The binder covered a surface made mostly of loops, with a short helical turn and part of a strand, where hydrophobic side chains lay among polar and charged ones. This surface belonged to a DUF4437 domain-containing protein from Betaproteobacteria. All structures and binding changes described here were predicted by computation, and none was observed experimentally.

Target sequence: MKPQCPALAILVALIASPLWADDAVFLNPGQLIWQAAPPTLPKGAKLAVLRGDPAKSGPFTIRLSVPAGYKVPPHRHSRAESVTVISGSFHLGLGDRIDKAKAHELKAGGYRYLPAEVHHYAVARTRGVIQIEGEGPFDIHYLDPADKPEGK

The starting design, an 82-residue minibinder: GMFELNVTRREARRFARLLRRLERAQRRHGFRSRAFRRAARRLARHMRSLGIEVTDAAITEAPEYFLRRAEIFDPRMQPALR

Modelled complex:
Amino acid sequence: MKPQCPALAILVALIASPLWADDAVFLNPGQLIWQAAPPTLPKGAKLAVLRGDPAKSGPFTIRLSVPAGYKVPPHRHSRAESVTVISGSFHLGLGDRIDKAKAHELKAGGYRYLPAEVHHYAVARTRGVIQIEGEGPFDIHYLDPADKPEGK
Amino acid sequence: GMFELNVTRREARRFARLLRRLERAQRRHGFRSRAFRRAARRLARHMRSLGIEVTDAAITEAPEYFLRRAEIFDPRMQPALR
Repeated sequence: MKPQCPALAILVALIASPLWADDAVFLNPGQLIWQAAPPTLPKGAKLAVLRGDPAKSGPFTIRLSVPAGYKVPPHRHSRAESVTVISGSFHLGLGDRIDKAKAHELKAGGYRYLPAEVHHYAVARTRGVIQIEGEGPFDIHYLDPADKPEGK
Repeated sequence: GMFELNVTRREARRFARLLRRLERAQRRHGFRSRAFRRAARRLARHMRSLGIEVTDAAITEAPEYFLRRAEIFDPRMQPALR
């Protein structure tokens, strides 16, 4: 008795997920939608997303609005980032400790690019706005766990 | 993660309901319609109650951006309060 099994062709219908299409984006500052920055950033920052979704894979553009004296302690990101100062003045520096004498002071129009994993920090000299561009997901990893703002 | 809205379940359900109405208004009447602006202003009022800063200029001058941001904020795309 020879079993004959016909070849079972299982046709799996691929459900094509919608791809995010890059749309043209035209914005003036008064049109931006601002929210409290995530709890992974120190209290007091506001976040606006101009393009993309920083929580997901893919390119994004965000702005952070911060009060004078706002500090982001030494940290790193898993991905590279580009920063442009939109308004105000910032000390932006490299390394594991804030050291304003070694930081670069960047003003409106100033630009900074950092590769992935570079240790850095930021201090707002004045109230200001920075623009950050990169590839998501956008994360933040503080060098010192005591610097995590969550739970404070 | 990092970019979630921190909302109660009731707030999330209201957001989703208002967003669905806005999406329907856009599909039926378009971004420049009175129906879209009315639905968008209702959603924006709820967004402001959640601490989001939304001007009327976002609705009237950047309606495509407003809808896209609201869809990204959608609580159905974030962990709900458990």

Each design was made by mutating the incumbent, the best binder up to that point, and was compared with it.

The first design, A58E, was predicted to bind far worse. Binder A58, in helix 3, had rested against target Q31 and I33, and with glutamate there the binder could not be placed reliably on the target. A long, charged side chain probably did not fit a space that suited a methyl group.

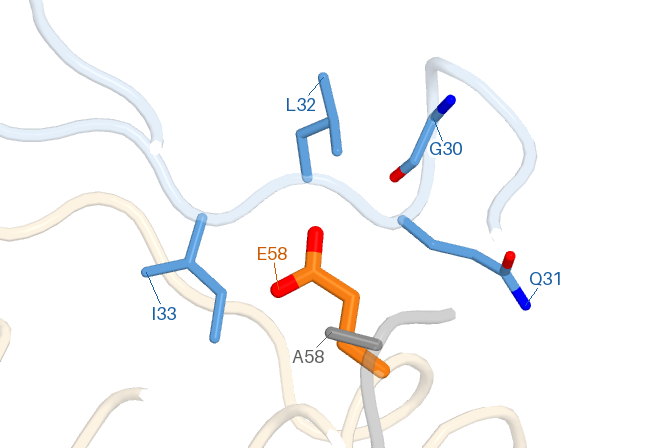
A58E is shown near target G30, Q31, L32 and I33, with the old side chain gray, the new one orange and target residues blue. Dashes in these pictures mark polar contacts in a single prediction; the description keeps to bonds found in a majority of the models.

A62S left predicted binding about the same. This loop alanine had touched target Q31, whereas serine only grazed L27 and Q31. Binder E61 and Y65 each lost a hydrogen bond, and Y65 also lost contact with target L32, so the contacts did not explain the tolerance. Like every tie, this design was not carried forward.

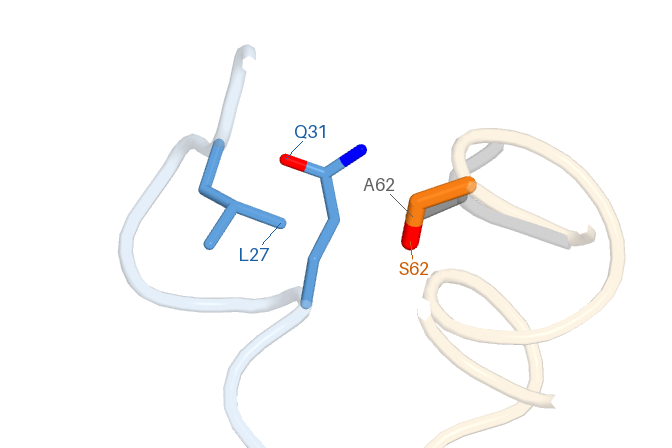
A62S is shown beside target L27 and Q31.

I72L was level with the incumbent by the score. In helix 4, isoleucine had lain against target D53; leucine kept that contact and also reached target V49. The two isomers differ only in where they branch, and the extra contact brought no evident benefit.

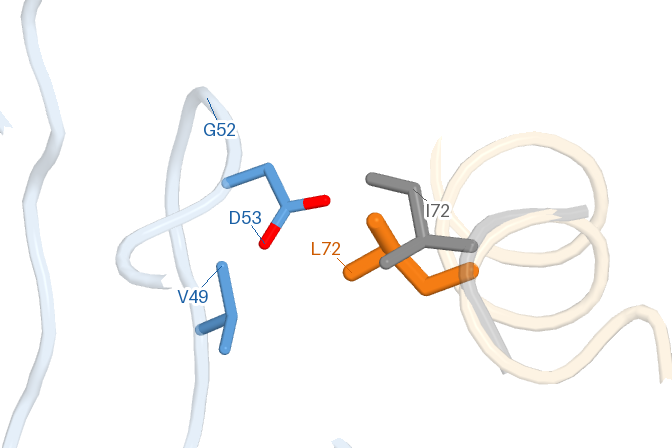
I72L is shown with target V49, G52 and D53.

T55I+I72F was predicted to diminish binding greatly. Binder T55, in a loop, had formed a hydrogen bond to the backbone of target G30, which isoleucine, lacking a hydroxyl, could only touch. Phenylalanine at 72 still met target D53, while binder Y65 lost its hydrogen bond to the backbone of target I33. The missing hydroxyl, the bulkier ring or both could have been responsible.

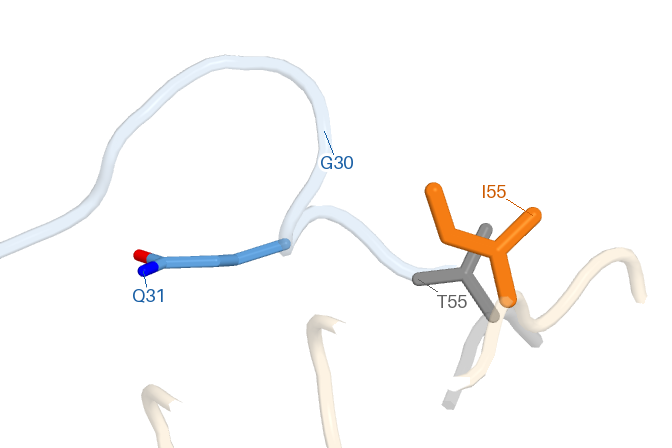
T55I is shown next to target G30 and Q31.

With M2Y, predicted binding hardly changed. Methionine in the binder's N-terminal loop had contacted target P38, F138 and I140. Tyrosine kept the first two and exchanged I140 for L47, P54 and A55, while binder F3 lost touch with target P38. One large side chain apparently stood in for another on this mostly hydrophobic patch.

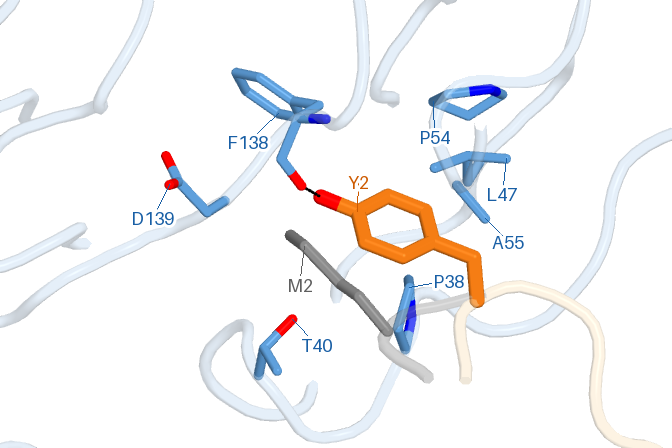
M2Y is shown among target P38, T40, L47, P54, A55, F138 and D139.

Y65M was far inferior by the score. From helix 4, the tyrosine had nestled against target L27, L32, I33 and L50 and made hydrogen bonds to the backbone of I33 and V49. Methionine reached only target V25 and L27. Hydrophobicity alone seemed insufficient here: tyrosine offered both a broad ring for the aliphatic side chains and a hydroxyl for the polar backbone among them.

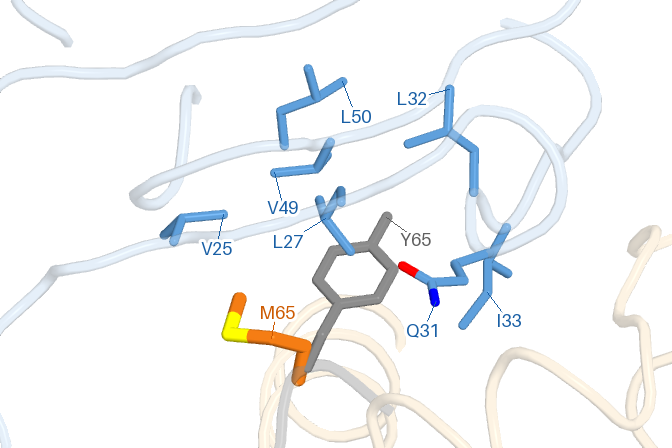
Y65M is shown with target V25, L27, Q31, L32, I33, V49 and L50.

F3T made little difference to predicted binding. The loop phenylalanine had spread across target P38, L47, P54, A55 and F138, and threonine retained only P54. The contacts did not explain why this cost so little, a reminder that a residue can touch a wide area without being essential.

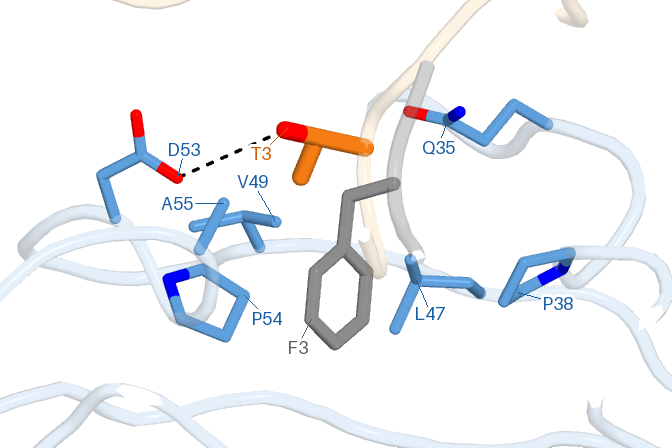
F3T is shown with target Q35, P38, L47, V49, D53, P54 and A55.

G51Y tied with the incumbent by the score. Glycine at this loop position had only brushed target W34 and Q35, and tyrosine did no more. The added ring found no close partner on the target.

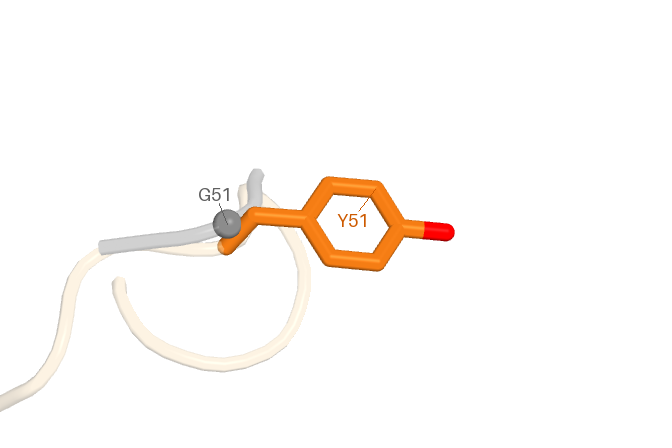
G51Y is shown with no target residue near enough to be drawn.

The design carrying R68P was predicted to bind much worse. Arginine in helix 4 had formed a salt bridge with target D23, and the proline variant gave no dependable bound arrangement. Proline removes the charge and also lacks the amide hydrogen that a helix uses, so the lost bridge could not be separated from possible damage to the helix.

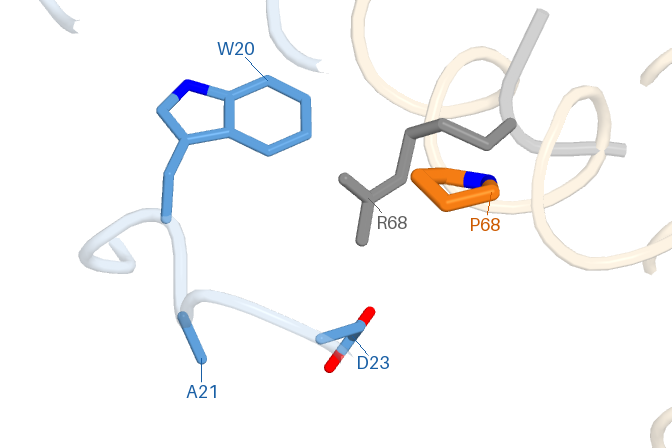
R68P is shown laid onto the earlier design's pose, near target W20, A21 and D23.

I52Y+R69L had essentially no effect on predicted binding. At loop position 52, tyrosine settled against target I33 and Q35, which isoleucine had only skimmed. In helix 4, leucine kept the arginine's contacts with target I33 and V49, suggesting that these needed only hydrocarbon. Both mutations may have been neutral, or their effects may have cancelled.

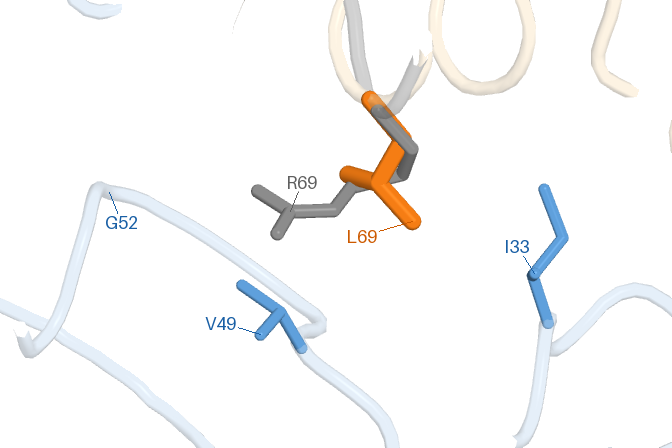
R69L is shown beside target I33, V49 and G52.

F73N+P75R was predicted to boost binding, and this design became the incumbent. Both positions lay in helix 4. Phenylalanine had leaned on target Q35, which asparagine scarcely reached, and neither proline nor arginine at 75 held a steady contact. Elsewhere, binder R76 gained a salt bridge with target D53, and binder A58 lost contact with target I33. Replacing the proline may have let the helix present R76 better, but neither mutation was tested alone.

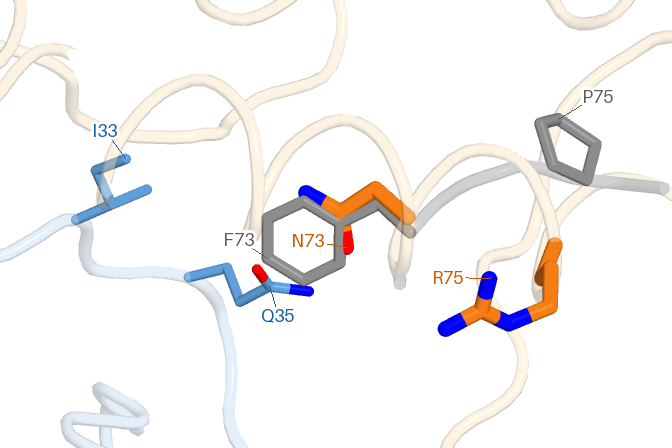
F73N+P75R is shown with target I33 and Q35.

Against the new incumbent, Y65N+R76V was inferior by the score. Asparagine at 65 touched only target L27, giving up the tyrosine's other packing and its hydrogen bonds to the target backbone. Valine at 76 lost the bridge to target D53, although binder R75 took up that partner, and binder F3 parted from target F138. Given Y65M, losing the tyrosine was a likely cause, though R76V may have contributed.

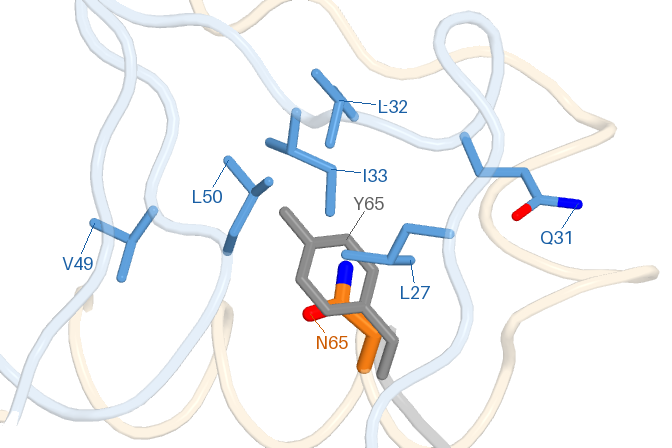
Y65N is shown among target L27, Q31, L32, I33, V49 and L50.

R69V was superior by the score and was carried forward with F73N+P75R. Arginine had contacted target I33 and V49 and, in the incumbent, made a hydrogen bond to the backbone of G52; valine touched only I33. However, binder A58 regained target I33, binder N73 formed a hydrogen bond with target Q35, and binder R75 bridged to target D53, while binder F3 lost target L47. The compact valine may have let its neighbours seat better. The larger leucine had brought no such benefit, although it was tried only alongside I52Y in an earlier incumbent.

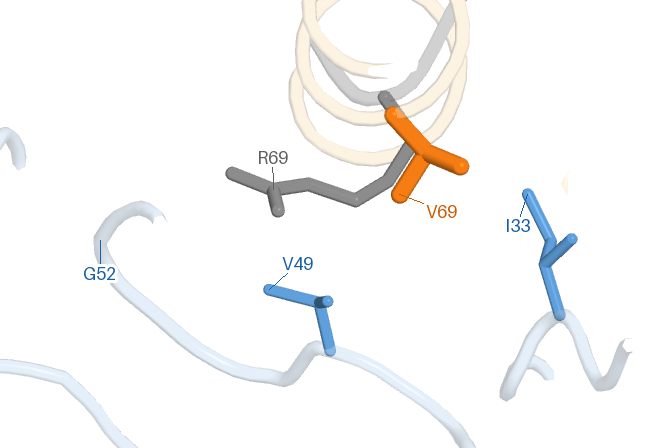
R69V is shown beside target I33, V49 and G52.

A57L was predicted to bind about as well as the incumbent. Alanine in helix 3 had sat at the fringe of target G30 and Q31. Leucine made firmer contact with G30, but binder A58 lost its contact with target Q31, perhaps an even trade.

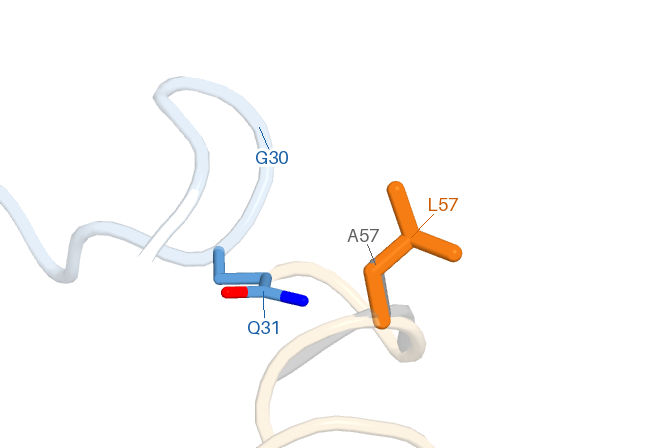
A57L is shown next to target G30 and Q31.

L5Y+N73P was predicted to diminish binding. The loop leucine had hardly reached target Q35, whereas tyrosine lay along Q35, A37 and P38 and made hydrogen bonds to Q35 and the backbone of A36. Binder M2, F3 and I72 also gained contacts. Proline at 73, however, lost the hydrogen bond to target Q35, and binder R75 lost its bridge to target D53. Disturbance of helix 4 by proline plausibly outweighed the gains, although the tyrosine's own effect remained unknown.

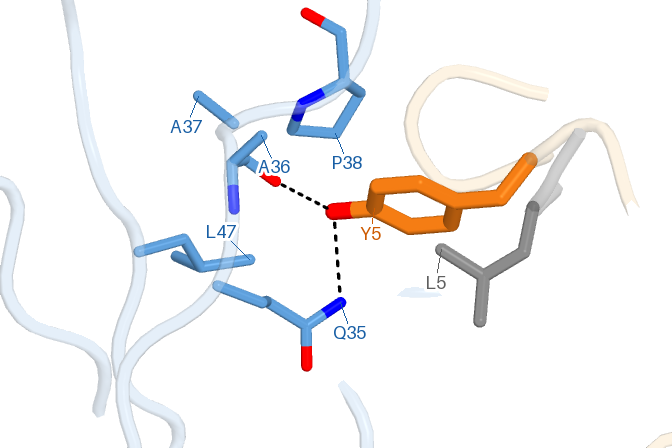
L5Y is shown with the old binder laid onto the new pose, near target Q35, A36, A37, P38 and L47.

R75D left predicted binding essentially unchanged. Arginine in helix 4 had paired with target D53 while lying close to the like charge of target K56. Aspartate reversed the arrangement, pairing with K56 and lying near D53. Either charge thus met both attraction and repulsion, which may explain the tie.

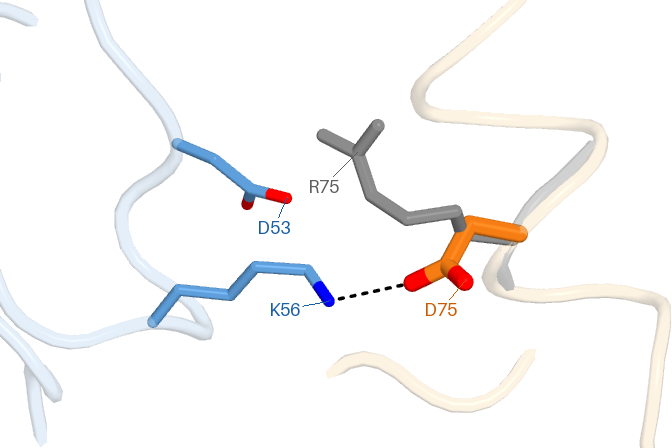
R75D is shown with target D53 and K56.

The best design overall carried R69V+F73N+P75R and was predicted to bind far better than the start, with a confidently modelled interface.

Its sequence: GMFELNVTRREARRFARLLRRLERAQRRHGFRSRAFRRAARRLARHMRSLGIEVTDAAITEAPEYFLRVAEINDRRMQPALR

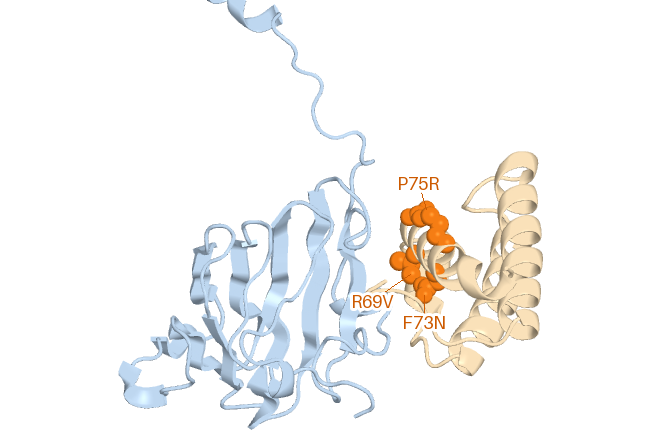
The whole final complex is shown with the target pale blue, the binder pale orange and the side chains of R69V, F73N and P75R as orange spheres.

Taken together, the predictions favored an interface built around tyrosine at binder position 65, with its ring against target L27, L32, I33, V49 and L50 and hydrogen bonds to the target backbone. They favored small side chains beside target I33, namely alanine at 58 and valine at 69. The preferred polar residues, on less direct evidence, were threonine at 55 for the backbone of target G30, arginine at 68 for target D23, asparagine at 73 for target Q35 and arginine at 76 for target D53. Binder E53 paired with the backbone of target W34 and the charge of target K46, but was never varied.

Binder positions 2, 3, 51, 57 and 62 tolerated the substitutions tried, 72 accepted leucine, and 75 accepted either charge. The predictions argued against glutamate at 58, replacement of Y65, the combination T55I+I72F and new prolines in helix 4, and they gave no reward for simply adding bulk at the edge of the interface.